Sequence variants of a minibinder against ribosomal protein bL25

The target was the large ribosomal subunit protein bL25 of Haemophilus influenzae.

Target sequence: MAFKFNAEVRTAQGKGASRRLRHNGQIPAIVYGGSEEPVSIILNHDELNNAQAHESFYSEVITLVIGGKEVAVKVQAMQRHPFKPKLVHIDFKRA

Starting binder sequence: SNNESPESASMRQLYRMKRELYEEIKADFQDLLPRDGQGNGEKKAAAERMIAIAEALIAALPQ

Structure prediction before any mutation:
């Protein structure tokens, strides 16, 4: 299955910001690699949480739509909530 | 200009962004501590593990 997710550029940073994202059903992520600058983004939590249950999520190229532009990435790192079935953050590397 | 290559500048920015994110995560789980009476359970221990993971991730970043 091809994975494709809409993302927003993240502009709110600092203490409590990621917790507020999670309260709103969102998770922070970072996209880096290639020749472009790294970018902080926001993703829909439930979409990513459902997708990460598939083994192919970790092996296949994922399409992120950031500001209307498609960006090919692969999962580089991910952290899970220690006692809730939730994601905390994801690192993506550009493919 | 700084004579720094675009790739080196991007790496420094990446490390700054990761540090900021990991510090936010650490703070989120520190807020779950301490909960006297409730704080000695599985949830407290799990939050402490996440804090330790965040600290290790921060410590692994270049200064």

All structures and effects on binding described here were inferred by computation, and none was observed experimentally.

Design 1 changed E to L at position 20, E to K at 24, A to M at 46 and A to R at 47. Binder E20 had touched target Q13, while E24 had formed a salt bridge with target R10 and a hydrogen bond to the G14 backbone. A46 had rested on target P82 and F83, and A47 had grazed F83. Predicted affinity was lower than for the starting design, which remained the incumbent. The variant could not be placed reliably on the target. A lysine facing target R10 was a plausible cause, although the edits were not separated.

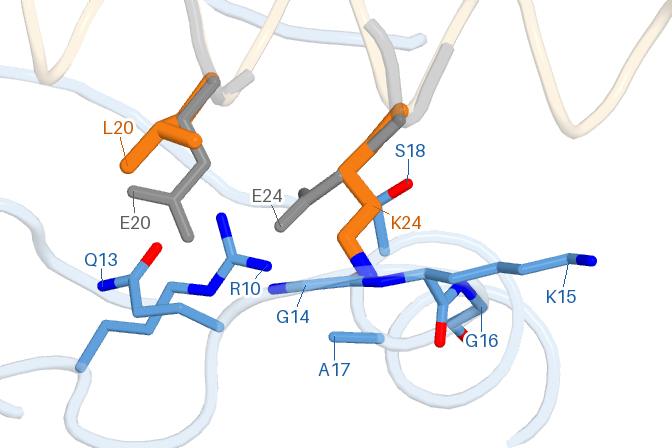
E to K at 24 and E to L at 20, overlaid on the earlier pose near target R10, Q13 and G14, with old side chains gray, new ones orange and target residues blue. Here and below, any dashes link polar atoms that lie close in one sampled model; the description keeps to bonds found in a majority of the models.

Design 2 changed L to D at position 14, Y to L at 22, F to R at 29 and D to E at 31. Binder L14 had contacted target Y32 and P38, Y22 target H89, and F29 target H81, P82 and V88; D31 had paired with target R19. The design scored below the incumbent and was dropped. No dependable binding mode emerged, possibly because charged groups at 14 and 29 were costly to bury against largely nonpolar surfaces.

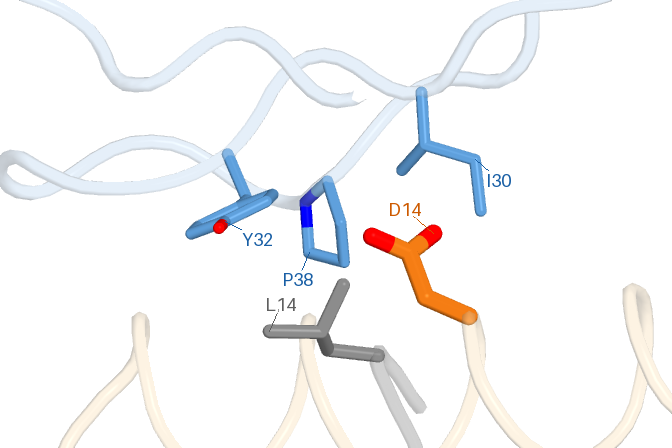
L to D at 14, overlaid on the earlier pose beside target I30, Y32 and P38.

Design 3 changed I to L at position 53, in the second helix, where isoleucine had only brushed target Q79. Predicted binding was essentially unchanged, and the edit was not kept. Leucine made the same marginal contact, consistent with a position that contributed little to the interface.

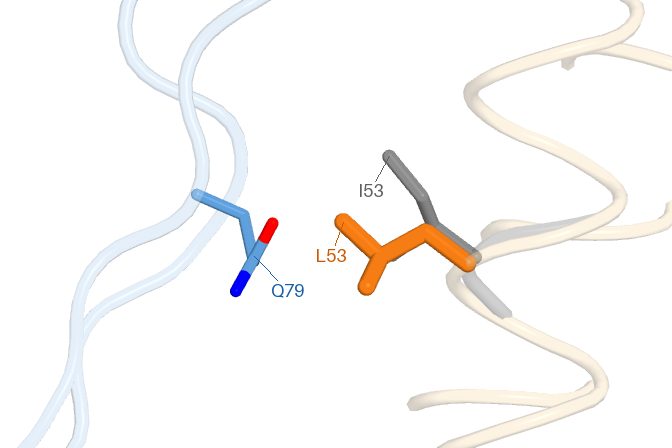
I to L at 53, beside target Q79.

Design 4 changed S to M at position 10, in the first helix, and A to Y at 47, in the second. The serine had scarcely reached target E36, E37 and P38, and the alanine had just met target F83. Predicted affinity was higher, and this design became the incumbent. Binder M10 lay along target loop residues S35, E36 and E37, and Y47 packed against target F83. The larger side chains probably filled vacant space, but neither could be credited alone.

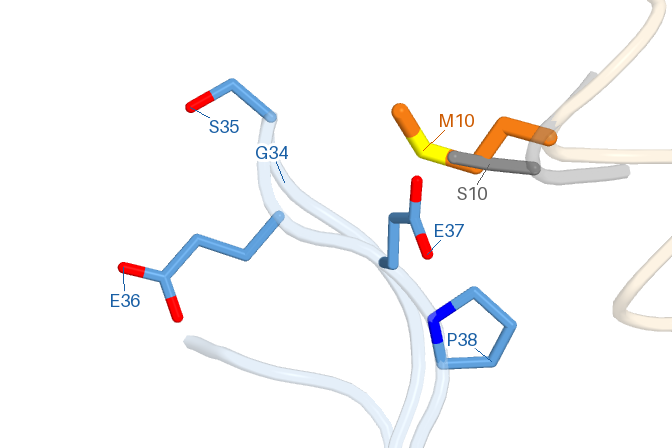
S to M at 10, with the target loop from G34 to P38.

Design 5 changed M to L at position 17 and L to M at 21. Binder M17 had covered target I30, P38, V39 and S40, and L21 had contacted target P28, I30 and H89. The pair was predicted to weaken binding and was discarded. L17 no longer reached target I30 or S40, and M21 lost target P28, suggesting that shape mattered here even when hydrophobic character was preserved.

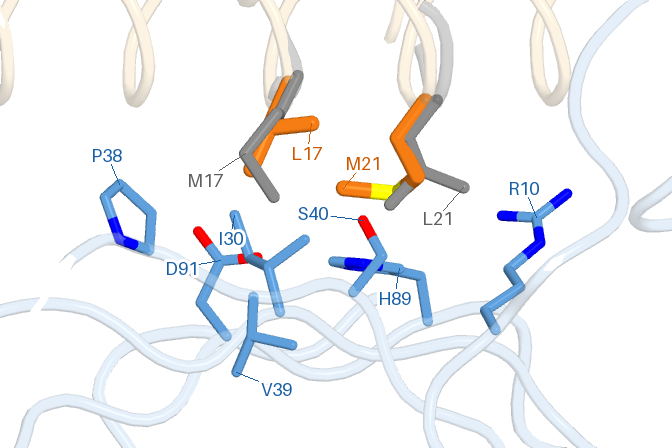
M to L at 17 and L to M at 21, near target I30, P38, V39 and H89.

Design 6 changed Y to R at position 22, where the tyrosine had leaned on target H89 and hydrogen-bonded to D91. The predicted effect was negative, so tyrosine stayed. Arginine found no stable partner despite the nearby aspartate, and binder I25 lost contact with target H89, although D31 gained a salt bridge to target R19. The rigid ring probably supplied packing that a flexible cation could not.

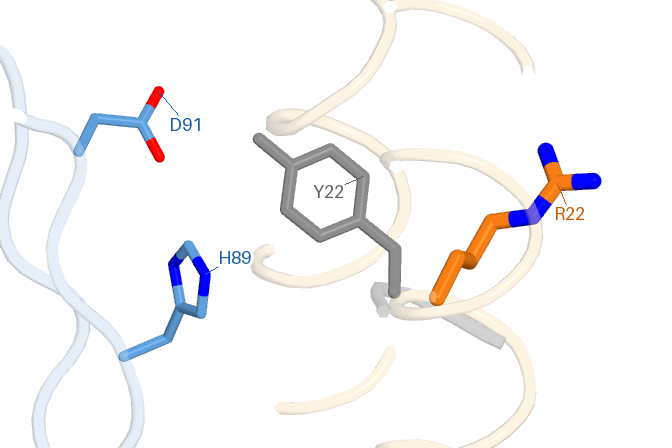
Y to R at 22, with target H89 and D91.

Design 7 changed M to R at position 10, where methionine had lain against target S35, E36 and E37. Predicted binding was improved, making this the incumbent. Arginine retained the packing and added a hydrogen bond to the target S35 backbone, while binder D31 paired with target R19. A long side chain ending in hydrogen-bond donors appeared to suit this acidic loop, though it formed no salt bridge.

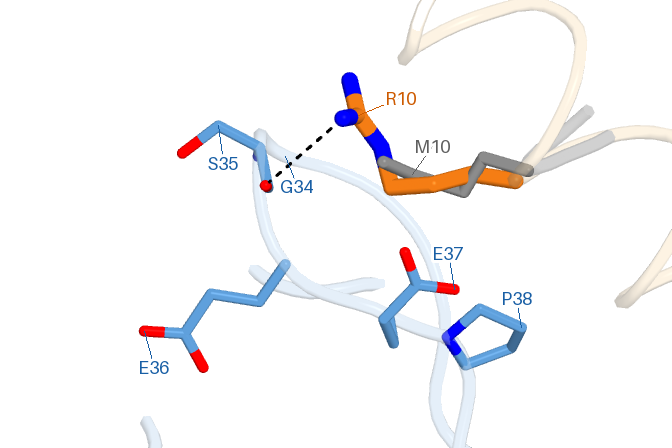
M to R at 10, alongside target S35, E36 and E37.

Design 8 changed Y to V at position 47, where the ring had rested on target F83. It scored about level with the incumbent, and tyrosine was retained. Valine still contacted F83, although binder A46 lost that contact and L57 lost target Q79. An aromatic ring therefore seemed unnecessary for covering this phenylalanine.

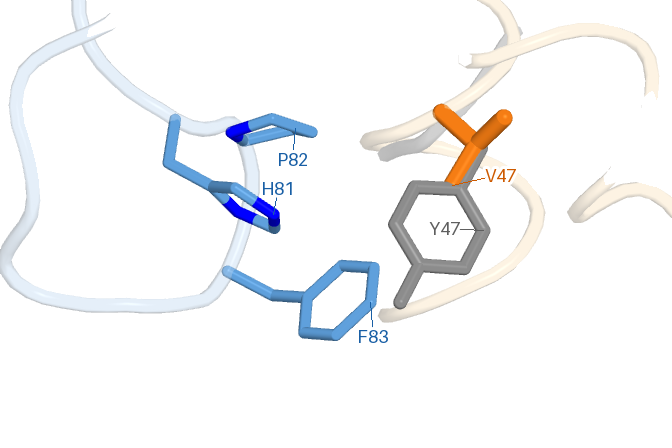
Y to V at 47, with target H81, P82 and F83.

Design 9 changed R to L at position 10, M to L at 17, F to M at 29 and L to K at 57. Binder R10 had engaged target S35 to E37, M17 target I30 and P38 to S40, F29 target H81 and P82, and L57 target Q79. Predicted affinity was similar, and the incumbent stood. L10 kept the loop packing without the hydrogen bond, L17 lost target S40, M29 had no lasting contact, and K57 skimmed target Q79 and H89. New contacts elsewhere, including binder Y47 with target H81, may have compensated, but the contacts did not clearly explain the result.

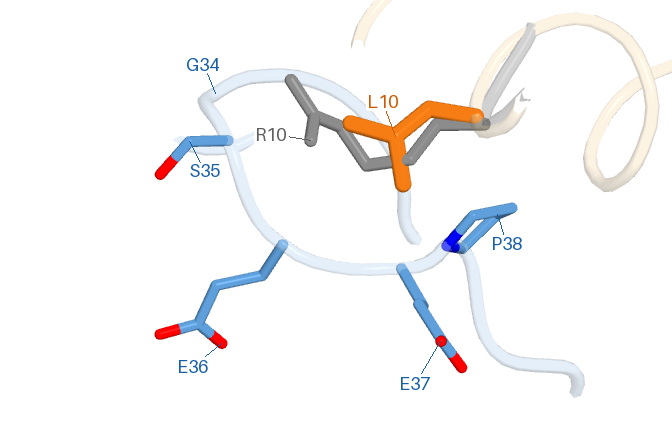
R to L at 10, against target residues G34 to P38.

Design 10 changed I to A at position 25, in the first helix, where isoleucine had packed against target V88 and H89. The edit was predicted to strengthen binding and was carried forward. Alanine hardly reached either residue, but binder K18 now touched target I30, A27 target K15, and Y47 target H81. Other contacts disappeared, including binder F29 with target H81. Removing a bulky branched side chain may have let the helix settle differently, and alanine's high helix propensity may also have helped.

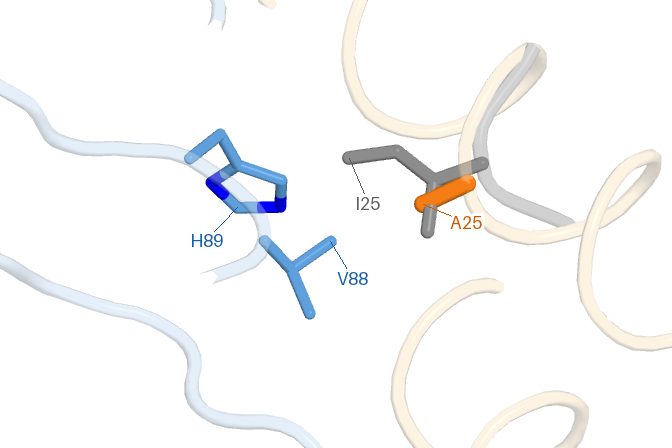
I to A at 25, facing target V88 and H89.

Design 11 changed E to K at position 24. The glutamate had formed a salt bridge with target R10, hydrogen-bonded to the G14 backbone and touched S18. Predicted affinity was far lower, and the edit was rejected. As in design 1, the complex could not be modelled with confidence. Charge reversal probably replaced attraction to target R10 with repulsion and removed the acceptor for the backbone hydrogen bond.

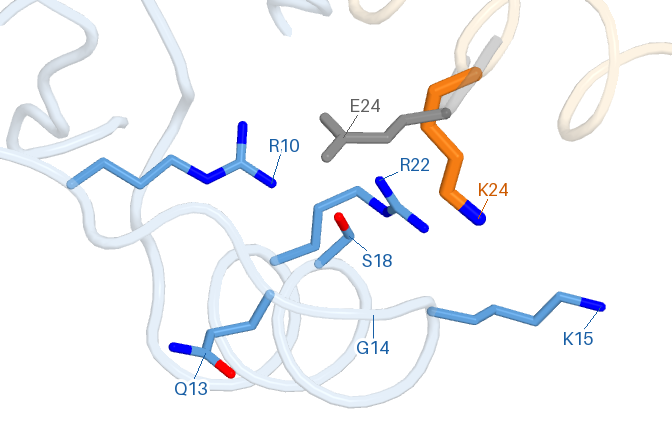
E to K at 24, near target R10, G14 and S18.

Design 12 changed A to N at position 54, a second-helix site with no persistent target contact. It scored above the incumbent and replaced it. Asparagine hydrogen-bonded to target Q79, while binder K18 gained a hydrogen bond to target Y32 and lost contact with I30. The likely benefit was an amide long enough to reach a polar partner unavailable to alanine.

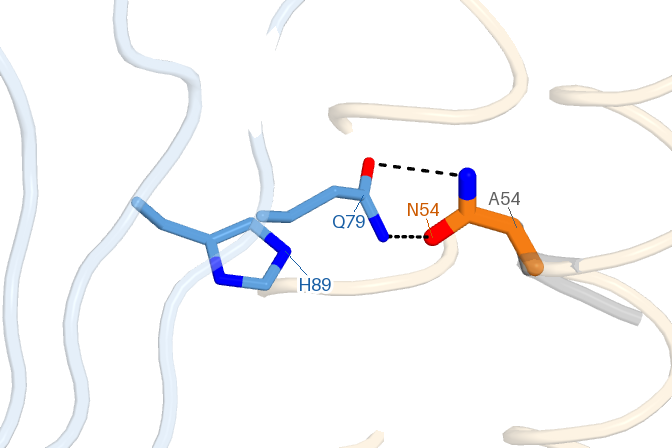
A to N at 54, with target Q79 and H89.

Design 13 changed M to L at position 17, E to I at 20, L to M at 21 and A to R at 45. Binder M17 and L21 had covered the patch around target I30, E20 had touched target Q13 and hydrogen-bonded to the G14 backbone, and A45 had lacked a partner. The predicted effect was roughly neutral, and no edit was kept. L17 contacted only target P38 and V39, I20 retained target Q13, and R45 stayed free. M21 reached target P28, A29, I30 and H89, a broader fit than in design 5 that might explain the different outcome, as might a new hydrogen bond from binder N54 to target H89.

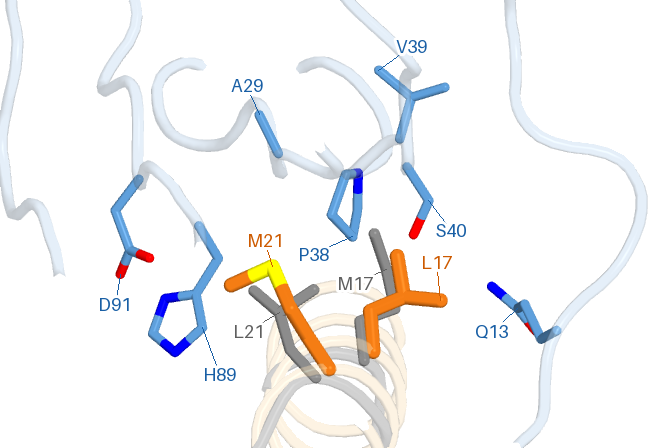
L to M at 21 and M to L at 17, near target A29, P38, V39 and H89.

Design 14 changed only M to L at position 17, where methionine had contacted target I30, P38, V39 and S40. Predicted binding was about the same, and methionine remained. Leucine reached all of these residues, so the reduction in design 5 probably involved the edit at 21 or the different surrounding sequence.

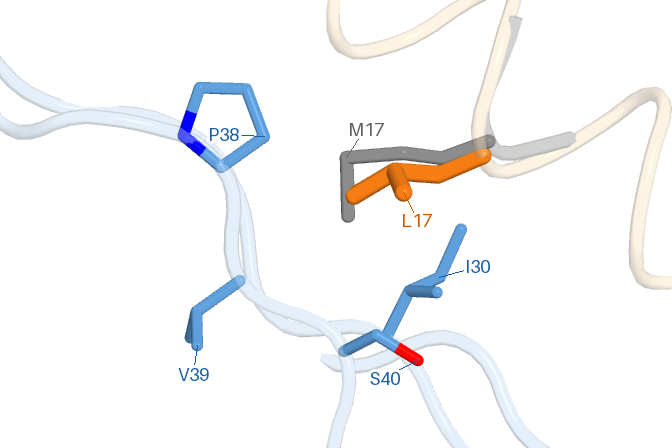
M to L at 17, with target I30, P38, V39 and S40.

Design 15 combined M to L at position 17, over that same patch, with E to I at 20, where glutamate had engaged target Q13 and the G14 backbone. It scored close to the incumbent, which was retained. L17 preserved the packing, and I20 touched target Q13 without the backbone hydrogen bond. That bond and the charge at 20 thus appeared dispensable.

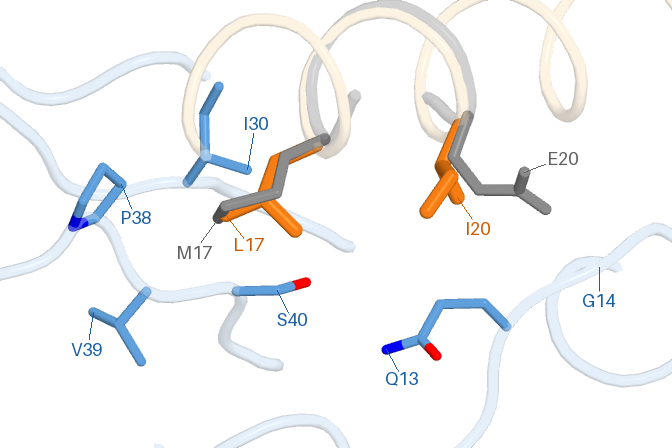
M to L at 17 and E to I at 20, near target Q13, G14, I30 and P38.

Design 16 changed E to D at position 24 and Y to W at 47. Binder E24 had engaged target R10, G14 and S18, and Y47 had covered target H81, P82 and F83. Predicted binding was reduced, and both edits were dropped. Tryptophan kept the tyrosine's partners. Aspartate kept the salt bridge and hydrogen-bonded to target S18 but lost the G14 backbone. Its shorter reach was a likely cause, although tryptophan's bulk could not be excluded.

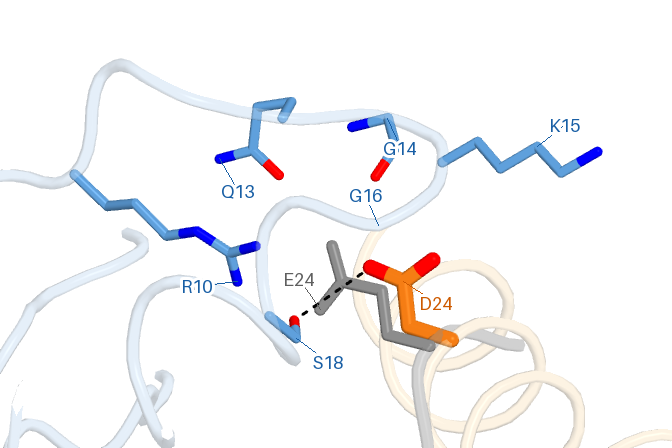
E to D at 24, beside target R10, G14 and S18.

Design 17 changed M to T at position 17, Y to H at 22, E to N at 24 and L to S at 32. Binder M17 had spanned target I30 and P38 to S40, Y22 had met target H89, E24 had held target R10 and G14, and L32 had grazed target H81. The design scored far below the incumbent and was set aside. T17 retained only target I30, H22 made glancing contacts, and S32 made no stable ones. N24 hydrogen-bonded to the target K15 backbone but lacked the salt bridge. Lost charge pairing and thinner packing probably acted together.

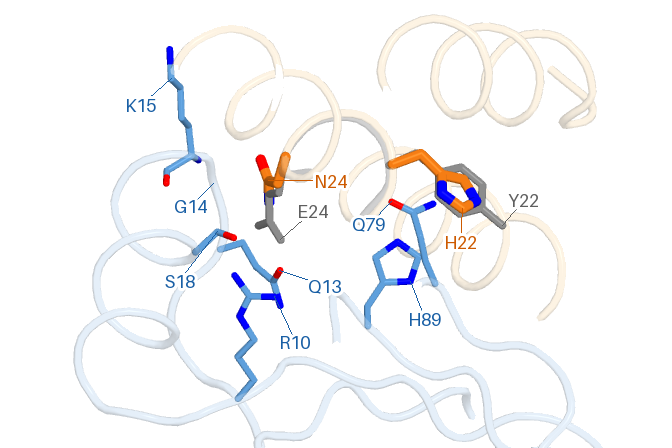
E to N at 24 and Y to H at 22, near target R10, K15, S18 and H89.

Design 18 changed K to H at position 18 and E to W at 24. Binder K18 had hydrogen-bonded to target Y32 and paired with D91, while E24 had engaged target R10, G14 and S18. Predicted affinity was lower, leaving the incumbent in place. H18 packed against target I30 and Y32 and hydrogen-bonded to D91. W24 contacted target P28 and V88 and hydrogen-bonded to the S18 backbone. These interactions apparently did not make up for the lost salt bridges.

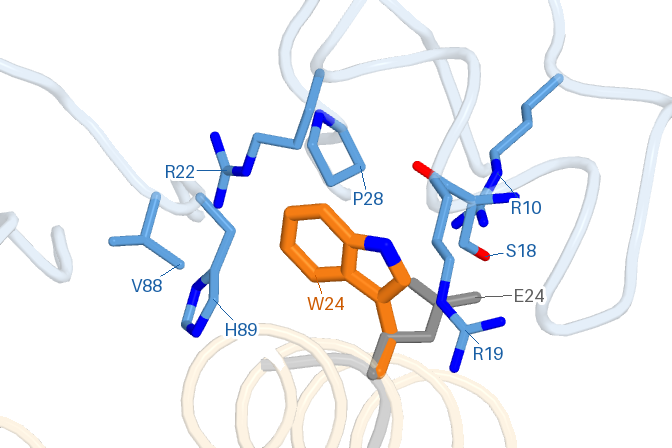
E to W at 24, among target R10, S18, P28 and V88.

Design 19 changed L to I at position 14, E to I at 20, D to M at 28 and D to E at 36. Binder L14 had touched target Y32 and P38, and E20 target Q13 and G14. D28 had hydrogen-bonded to target S18 and paired with R22, whereas D36 had no regular partner. The predicted effect was positive, and all four edits were adopted. I14 and I20 preserved the earlier packing, M28 lay against target R22 and V88, and binder E36 formed a salt bridge with target K84, although D31 lost its bridge to target R19. Nonpolar contact at 28 and longer reach at 36 were plausible contributors, but neither was tested alone.

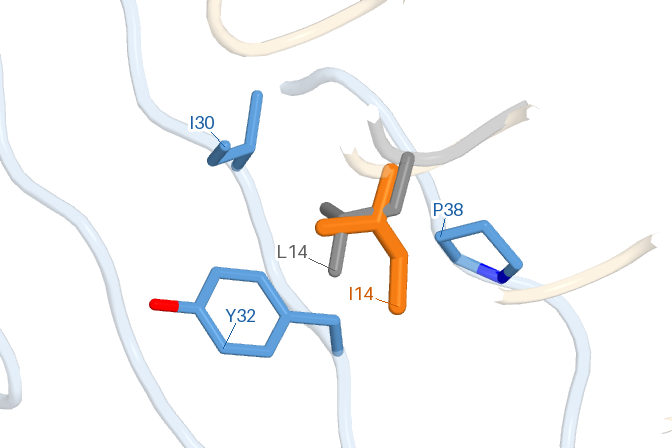
L to I at 14, with target I30, Y32 and P38.

Design 19 was the best overall, with a confidently modelled interface and a predicted affinity far higher than that of the starting design. It differed from the start by carrying R10, I14, I20, A25, M28, E36, Y47 and N54.

Final binder sequence: SNNESPESARMRQIYRMKRILYEEAKAMFQDLLPREGQGNGEKKAAYERMIAINEALIAALPQ

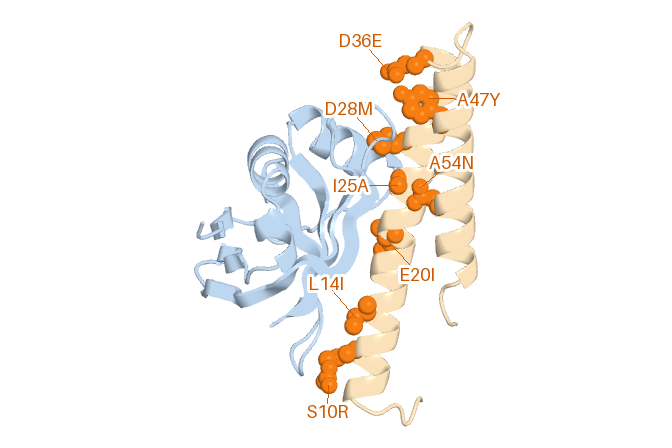
The final complex, with the target pale blue, the binder pale orange and side chains that differ from the start shown as orange spheres.

Taken together, the predictions favored a first helix with a hydrophobic center bordered by matched charges. Binder positions 14, 17 and 21 called for medium-sized nonpolar side chains over target P28, I30, Y32 and P38, with leucine and methionine interchangeable at 17. Tyrosine was preferred to arginine at 22, against target H89, and alanine to isoleucine at 25. The clearest preference was for glutamate at 24, which reached both target R10 and the G14 backbone. The best model also paired binder K18 with target D91, D31 with target K15 and E36 with target K84, placed M28 and F29 against target V88, and used arginine at 10 to reach the target S35 backbone.

On the second helix, the predictions favored a design that covered target P82 and F83 with binder A46, Y47 and M50, with valine also tolerated at 47, and that offered asparagine at 54 to target Q79. They argued most strongly against a positive charge at 24. Less certainly, because the edits came in groups, they also disfavored shorter or uncharged residues at 24, charged residues at 14 and 29, and a small polar residue at 17.